Client: The target is a mitochondrial inner membrane protease subunit from Protostomia.

Target sequence: MFSKPVYKFLSVLGVTLQYACVTHCAFEYIGDFVVCSGPSMEPAIYSKDILFTEHISTRLGWFRKGDIIISKCPSNPKQHICKRLVGLPGDTIRHGFTTHTVPIGHVWLEGDNSSNSTDSRIYGPVPQGLLRGRAICRVWPLSDVTLLTT

Starting minibinder: MSKKEKRERNAKALEKFLKENKELVEFLLKLPGEKKIKYLKKPYTIEPLEDPNYFAMYSKDGIILAVFEIDDDGDVEAIEPGDEFYYLNNIQ

Co-folded model of the target and the binder:
Amino acid sequence: MFSKPVYKFLSVLGVTLQYACVTHCAFEYIGDFVVCSGPSMEPAIYSKDILFTEHISTRLGWFRKGDIIISKCPSNPKQHICKRLVGLPGDTIRHGFTTHTVPIGHVWLEGDNSSNSTDSRIYGPVPQGLLRGRAICRVWPLSDVTLLTT
Amino acid sequence: MSKKEKRERNAKALEKFLKENKELVEFLLKLPGEKKIKYLKKPYTIEPLEDPNYFAMYSKDGIILAVFEIDDDGDVEAIEPGDEFYYLNNIQ
């Protein structure tokens, strides 16, 4: 594989410079890297995956169904959770034999691994003020770099 | 000192904050769409969270309206549901 070690080195430098440029251009809408923990978003996201997230959604309220959201945990706001946005204001969410309508200013969050996720099915709609970011892509492991947007 | 004592101190700070910010409370109560808020005897409840520095406000129907954080100085910060058109700058 290595027949071109200089080329591989230059490719790594290119990726590094690309990230630096993106960070600089978006510094008014700072993104963060987040390390995921726990099984609630499997198989989309595994424990120890590193995501790049953007904070534009917390300033502008731009959320789409299917987005992966980083939010403060409603029952323990010192902790952050990573869940998928399933419901927007006005949506009707069916959970078992009950139906929930998402109020204005709220969202409905669910983990992809429904048998192993504590989310809106337990604590109800989540106030949008608790949302901290939207995951754009997984950047680690390098063998599994992937866009997470729809 | 103890979690119970912290919660009691912070609950008093939160009650004072809510009395001083009645417009915020009215705004939060309207988010679920209830039009008869004035006629409700207890339109919301406040519950302590696991961490003694945090409290959640619930509507009569059990919907989380806001989360409040009280710092060591007794200052209260509201983490409100946003209206996507008026978030941050339209608290009434």
């Amino acid at each position: 594989m290595f027949s071109k070690p200089v080329y591989k080195f230059l490719s790594v430098l290119g990726v590094t410079l690309q990230y630096a440029c993106v960070t600089h251009c978006a510094f008014e809408y700072i993104g963060d890297f987040v390390v995921c923990s726990g099984p609630s978003m499997e198989p989309a996201i595994y424990s120890k995956d590193i995501l790049f997230t953007e904070h534009i959604s917390t300033r502008l309220g731009w959320f789409r169904k299917g987005d992966i959201i980083i939010s403060k945990c409603p029952s323990n706001p010192k902790q952050h959770i990573c869940k998928r946005l399933v419901g927007l204001p006005g949506d009707t969410i069916r959970h078992g034999f009950t139906t929930h309508t998402v109020p204005i200013g709220h969202v409905w969050l669910e983990g992809d691994n429904s048998s192993n996720s504590t989310d809106s099915r337990i604590y109800g709609p989540v106030p949008q003020g608790l949302l901290r970011g939207r995951a754009i892509c997984r950047v680690w492991p390098l063998s599994d770099v992937t866009l997470l947007t729809t | 000192m103890s979690k119970k004592e912290k919660r009691e101190r912070n609950a008093k700070a939160l009650e004072k904050f809510l009395k001083e910010n009645k417009e915020l409370v009215e705004f939060l109560l309207k988010l679920p769409g209830e039009k008869k808020i004035k006629y409700l005897k207890k339109p919301y409840t406040i519950e302590p969270l696991e961490d003694p520095n945090y409290f959640a406000m619930y509507s009569k129907d059990g919907i989380i309206l806001a989360v409040f954080e009280i710092d060591d100085d007794g200052d209260v910060e509201a983490i409100e549901p946003g209206d996507e058109f008026y978030y941050l700058n339209n608290i009434q």

Consultant: Every structure and binding effect described here is a computational prediction, not a measurement.

Client: What happens with the binder's Glu84 to Gly?

Consultant: Glu84, on strand 5, has no steady contact with the target. Predicted affinity is essentially unchanged. Glycine makes no lasting contact either, which may explain the indifference. The starting design stays as the template, the best design so far, on which each mutant is built.

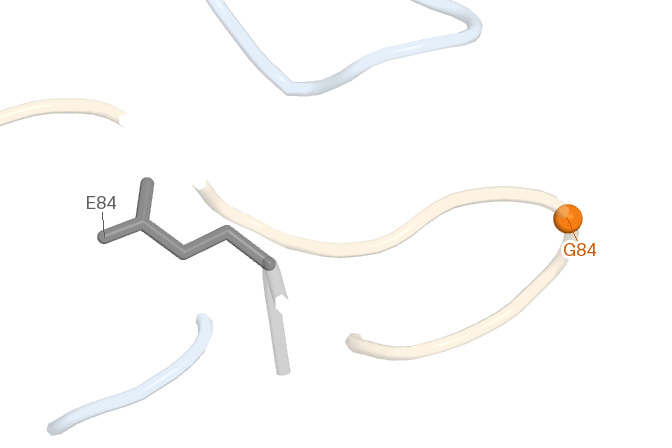
Glu84 to Gly, with the old binder overlaid on the new pose, the old side chain gray and the new residue orange; target residues, otherwise blue, are too distant to appear. Only one of the repeated predictions is pictured each time, with dashes for its possible hydrogen bonds; some don't hold up in repeat predictions, and the text doesn't count them.

Client: And Asp51 to Gly with Tyr54 to Leu?

Consultant: Asp51, in a loop, forms a salt bridge with the target's Lys78, while Tyr54, on strand 2, rests against target Pro77 and Lys78. Predicted affinity falls sharply. The mutant has no reliable binding arrangement. Losing a charge pair and an aromatic face probably undoes this patch, though either edit could dominate.

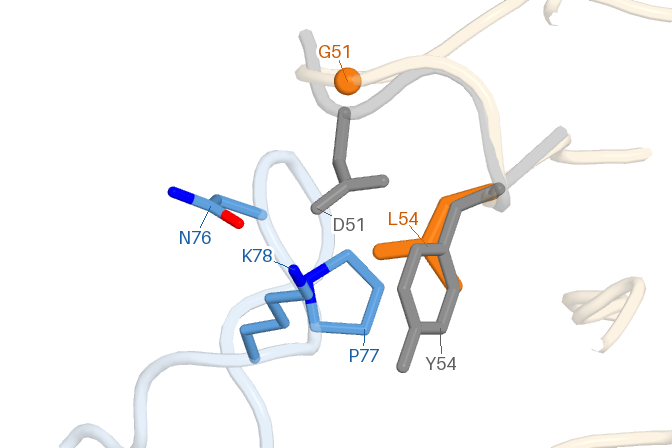
Asp51 to Gly and Tyr54 to Leu, overlaid on the template's pose beside target Asn76, Pro77 and Lys78.

Client: What about Leu31 to Met with Tyr54 to Gln?

Consultant: Leu31, on helix 2, touches the target's Ile104 and His106, and Tyr54 covers its Pro77 and Lys78. The pair is expected to hurt badly. The binder cannot be placed with confidence. Aromatic rings stack well on proline, which polar glutamine may fail to imitate, but this mutant cannot separate the edits.

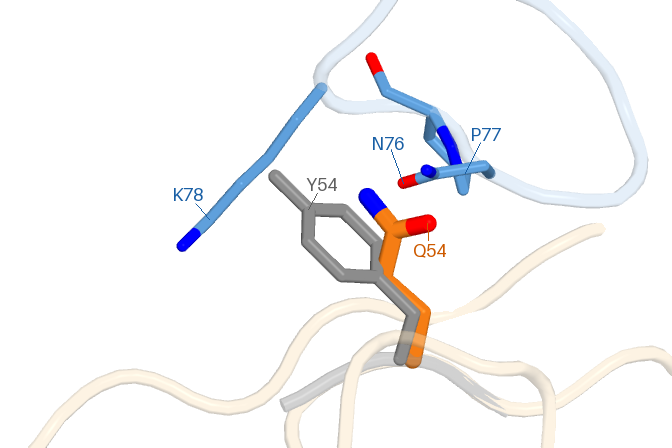
Tyr54 to Gln, overlaid on the template's pose near target Pro77 and Lys78.

Client: How do Pro52 to Glu and Ile64 to Lys fare?

Consultant: Both sit in loops. Pro52 has no steady partner; Ile64 lies against target Pro74 and Pro127 and hydrogen-bonds through its backbone to target His106. There is a large fall in predicted affinity. No dependable pose emerges. A charge may be unwelcome between those nonpolar rings, and losing Pro52 could also loosen its loop.

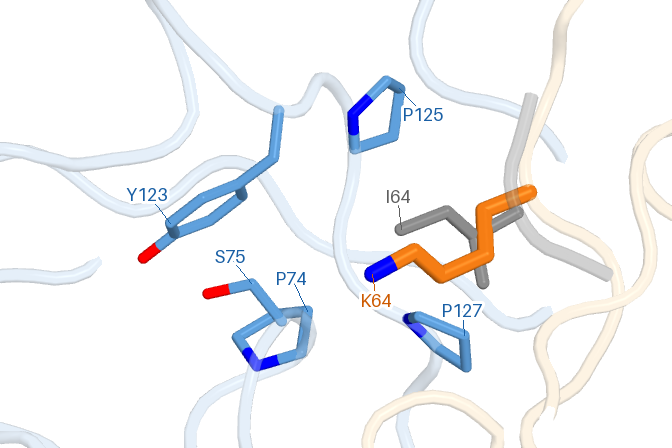
Ile64 to Lys, overlaid on the template's pose among target Pro74, Tyr123 and Pro127.

Client: And Leu49 to Phe with Ile64 to Thr?

Consultant: Loop residue Leu49 meets the target's Ser75 and Pro77, while Ile64 sits by its Pro74 and Pro127. Predicted affinity drops steeply. With the pose uncertain, I can only suggest that phenylalanine is too bulky, threonine too small and polar, or both.

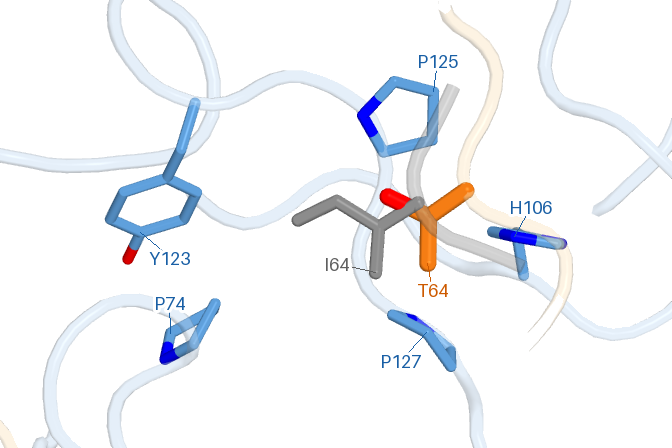
Ile64 to Thr, overlaid on the template's pose near target Pro74, His106 and Pro127.

Client: What does Glu80 to Met do?

Consultant: Glu80, on strand 4, shares a backbone-to-backbone hydrogen bond with target Gly129. This edit is expected to help, and it enters the template. Met80 keeps that bond, and elsewhere the binder's Glu50 now touches and hydrogen-bonds to target Asn76. Shedding a charge may suit this region, but methionine adds no contact of its own to explain the gain.

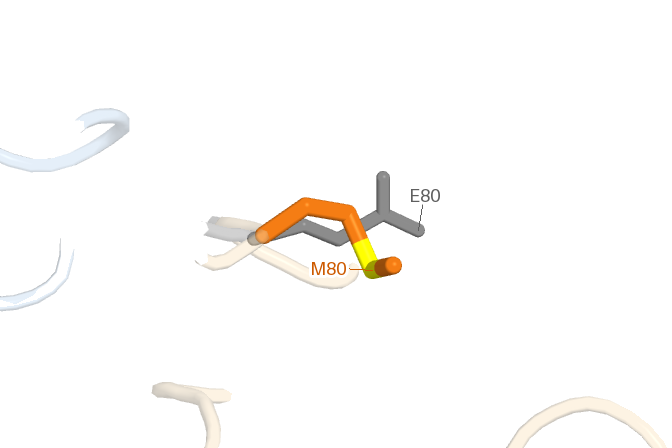
Glu80 to Met, with no target residue close enough to be drawn.

Client: How about Leu49 to Val with Asp51 to Glu?

Consultant: Leu49 contacts target Ser75 and Pro77, and Asp51 pairs with target Lys78. Predicted affinity falls a long way. Val49 keeps both partners, and the binder's Val67 gains contact with target Pro77, but Glu51 touches Lys78 without the salt bridge. The longer acid probably misplaces its charge, although the smaller valine may contribute.

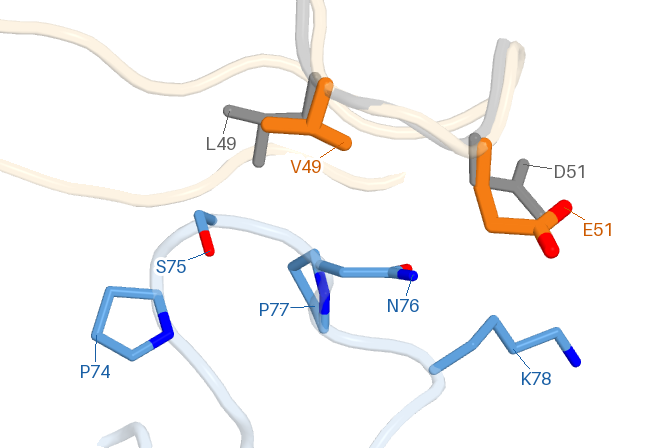
Leu49 to Val and Asp51 to Glu beside target Ser75, Pro77 and Lys78.

Client: What of Phe27 to Lys with Pro81 to Ala?

Consultant: Phe27, on helix 2, has no steady target contact. In the template, Pro81 on strand 4 touches target Gly105 and His106 and shares a backbone hydrogen bond with target Gln128. Predicted affinity rises, and both edits are carried forward.

The binder shifts. Ala81 takes over the backbone bond to target Gly129 from Met80, which now lies against target Lys72, Gly129 and Leu130, while the binder's Ile79 leaves the latter two. Alanine has the backbone NH that proline lacks, which may permit this arrangement, but Lys27 could share the credit.

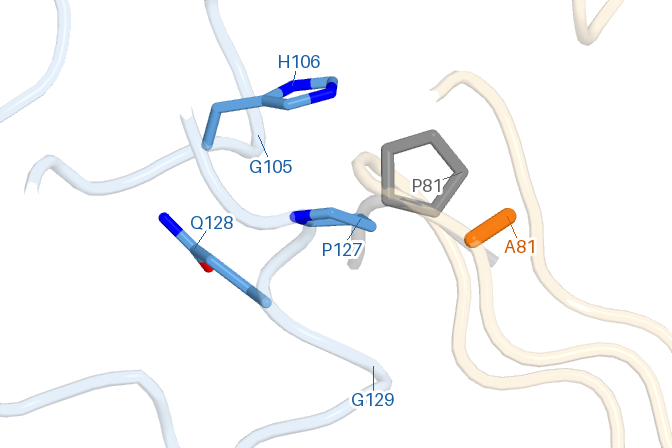
Pro81 to Ala near target Gly105, His106, Gln128 and Gly129.

Client: And Pro32 to Gly with Met80 to Phe?

Consultant: Pro32 is in a loop without a steady partner; Met80 has those contacts with target Lys72, Gly129 and Leu130. The combination is expected to hurt. The pose moves: Phe80 keeps none of that packing and takes the Gly129 bond from Ala81, Ile79 returns to its old partners, and Glu50 sits less closely against target Asn76. A rigid ring may not fit where flexible methionine does.

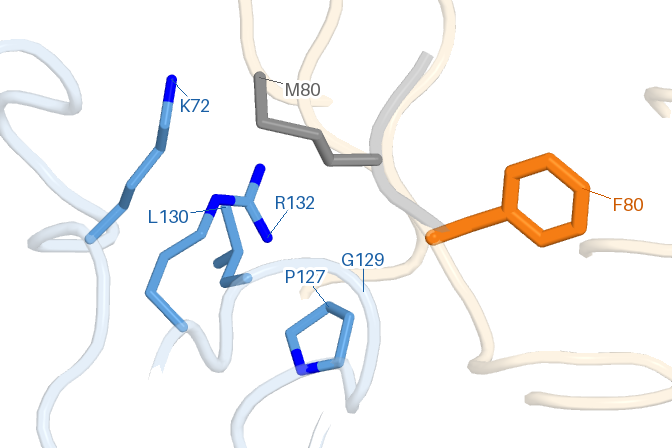
Met80 to Phe among target Lys72, Gly129, Leu130 and Arg132.

Client: What comes of Ile64 to Thr with Phe85 to Val?

Consultant: Ile64 now touches target Pro127 and retains its backbone bond to target His106. Phe85, on strand 5, has no consistent contact. Predicted affinity falls. Thr64 preserves both interactions and Val85 reaches target Gly129, but Glu50 loses its packing against target Asn76. Threonine may offer proline a poorer nonpolar surface, though neither mutant containing it isolates that effect.

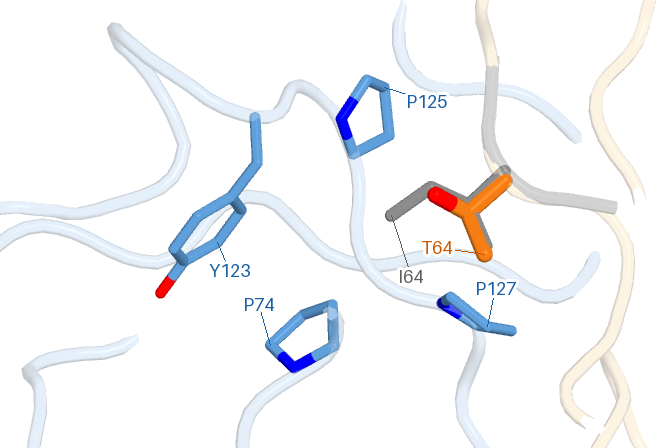
Ile64 to Thr beside target Pro74, Tyr123, Pro125 and Pro127.

Client: What about Met80 to Phe alone?

Consultant: Met80 nestles against the target's Lys72, Gly129 and Leu130. Replacing it is expected to hurt severely. The binder shifts, Phe80 meets target Pro127 instead, Ala81 loses its backbone bond, and Glu50 again loses packing. This isolates phenylalanine as harmful, probably through its shape. The contacts do not clearly explain why the fall is milder alongside Pro32 to Gly.

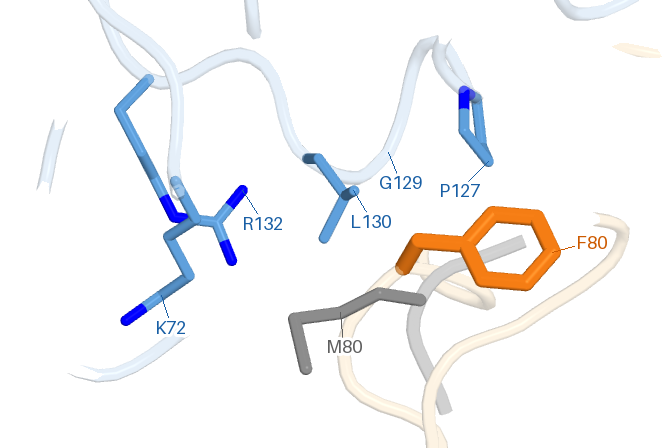
Met80 to Phe near target Lys72, Pro127, Gly129 and Leu130.

Client: And Ile63 to Leu with Ala81 to Gly?

Consultant: Loop residue Ile63 leans on target Pro103 and His106, and Ala81 bonds to the backbone of target Gly129. Predicted affinity goes down. Leu63 keeps its partners and adds target Pro125, but the pose changes and Gly81 only grazes the target. Met80 trades its packing for the Gly129 bond, and Ile79 moves back in. Glycine's flexibility may unsettle the strand, though leucine cannot be cleared.

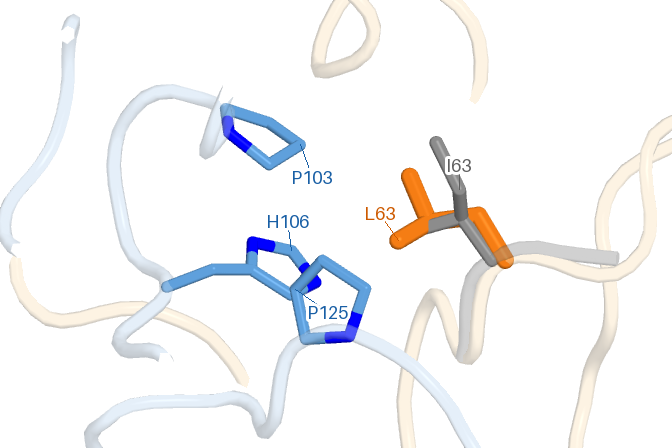
Ile63 to Leu beside target Pro103, His106 and Pro125.

Client: How does Tyr54 to Leu do with Met80 to Gln?

Consultant: Tyr54 covers target Pro77 and Lys78; Met80 meets target Lys72, Gly129 and Leu130. The fall in predicted affinity is large. There is no trustworthy pose to inspect, but removing the ring at one patch and adding polarity at another plausibly weakens both.

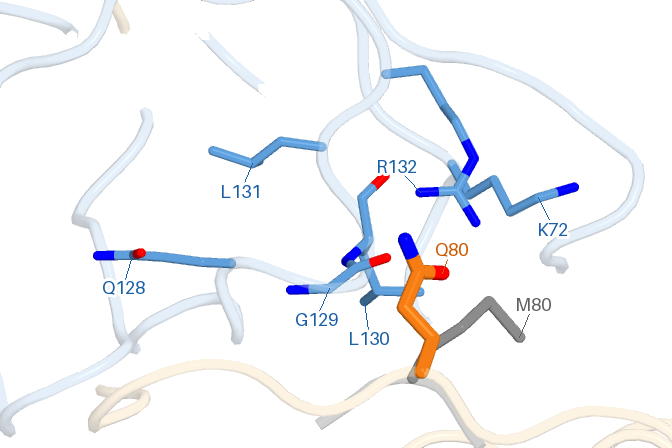
Met80 to Gln, overlaid on the template's pose near target Lys72, Gly129 and Leu130.

Client: What about Gly33 to Met with Asp51 to Gln?

Consultant: Gly33, in a loop, makes no steady contact, while Asp51 holds the salt bridge to target Lys78. These edits are expected to hurt greatly. The binder's placement becomes uncertain. Neutral glutamine cannot form a salt bridge, which fits the other Asp51 mutants, although replacing glycine might also strain its loop.

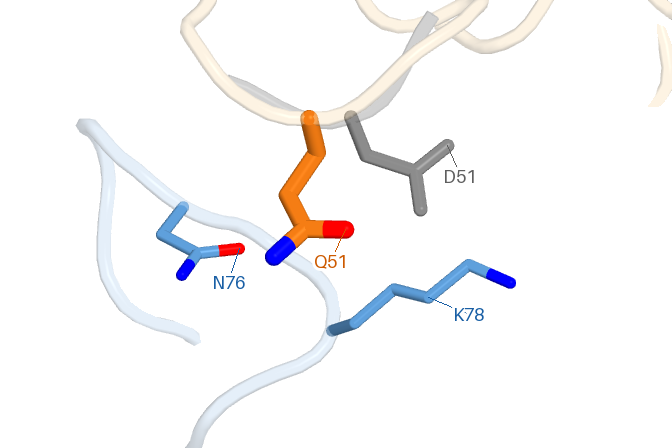
Asp51 to Gln beside target Asn76 and Lys78.

Client: And Leu31 to Met by itself?

Consultant: In this template, Leu31 touches target His106. Predicted affinity holds about level, so leucine stays. Met31 reaches target Ile104 as well as His106, while Glu50 loses packing against target Asn76. Either nonpolar chain seems acceptable. That points toward Tyr54 to Gln as the trouble in their earlier pairing, albeit on a different template.

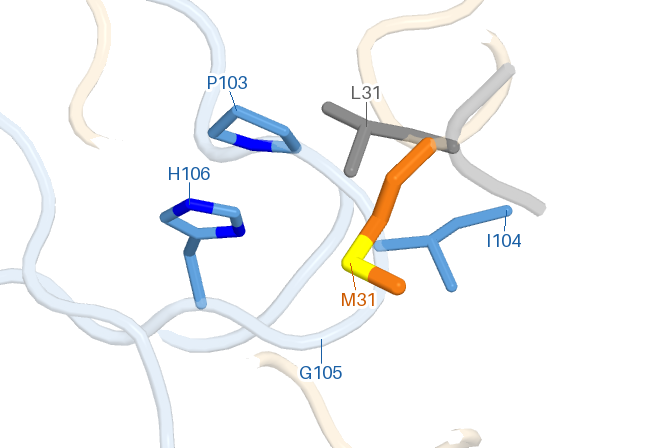
Leu31 to Met near target Pro103, Ile104 and His106.

Client: What happens with Glu50 to Gln and Tyr87 to Gly?

Consultant: Loop residue Glu50 touches and hydrogen-bonds to target Asn76. Tyr87, on strand 5, has no steady target partner. Predicted affinity plunges, and no pose is convincing. Glutamine may be a weaker hydrogen-bond acceptor here, or swapping a large strand residue for glycine may destabilize the binder's fold.

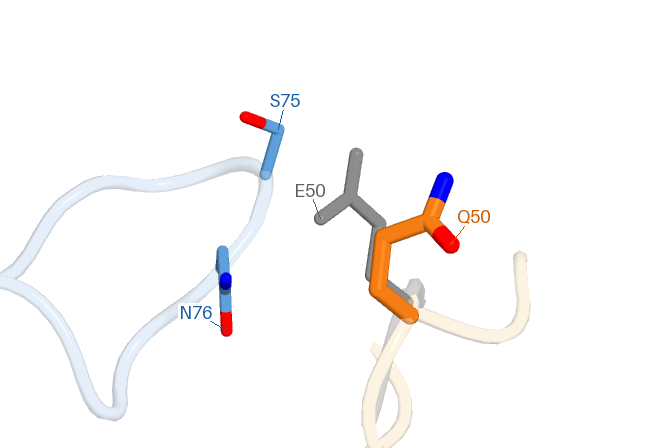
Glu50 to Gln, overlaid on the template's pose beside target Ser75 and Asn76.

Client: And Ile37 to Val with Glu84 to Gly?

Consultant: Neither Ile37, on helix 3, nor Glu84, on strand 5, consistently touches the target. Together the edits are expected to help, and both join the template. Val37 still has no steady contact and Gly84 only brushes target Gly129, so the contacts do not explain the gain. Glu84 to Gly is neutral in the starting design, so the benefit may come from valine, the combination or the changed template.

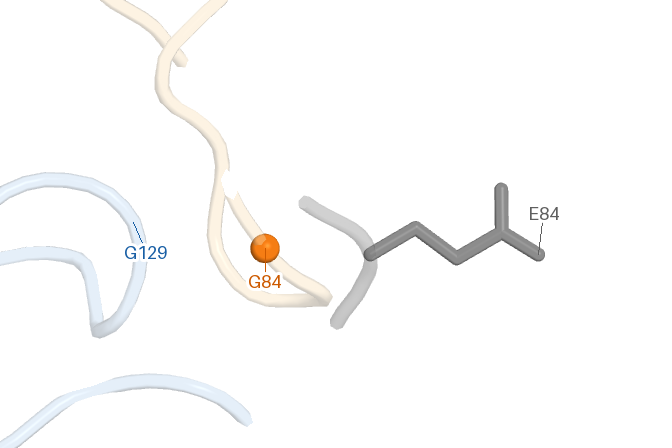
Glu84 to Gly near target Gly129.

Client: Which design comes out best overall?

Consultant: That mutant, with predicted affinity far above the start and a confidently modelled interface. It carries Phe27 to Lys, Ile37 to Val, Glu80 to Met, Pro81 to Ala and Glu84 to Gly.

Final sequence: MSKKEKRERNAKALEKFLKENKELVEKLLKLPGEKKVKYLKKPYTIEPLEDPNYFAMYSKDGIILAVFEIDDDGDVEAIMAGDGFYYLNNIQ

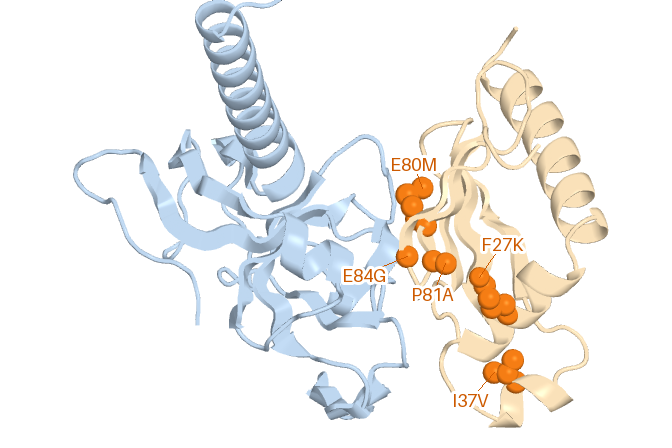
The whole final complex, with the target pale blue, the binder pale orange and side chains that differ from the start as orange spheres.

Client: So what does this target want from a binder?

Consultant: Along the target loop from Ser75 to Lys78, the predictions favor nonpolar Leu49, hydrogen-bonding Glu50, the short acid Asp51 for the salt bridge, and aromatic Tyr54. Around target Pro103, His106 and Pro127, they favor nonpolar Ile63 and Ile64, with the latter's backbone bond. Those preferences come from paired edits, so each is an inference.

At target Lys72, Gly129 and Leu130, they favor flexible, nonpolar Met80, with Ala81 supplying a backbone hydrogen bond. The binder's Pro32, Val67 and Phe85 complete the final interface against target Pro103, Leu130 and Arg132, respectively, and binder position 31 accepts leucine or methionine.

The predictions argue most directly against phenylalanine at binder position 80. More tentatively, they disfavor lengthening or neutralizing Asp51, removing the ring at 54, polar or charged side chains at 64, and glycine at 81 or 87.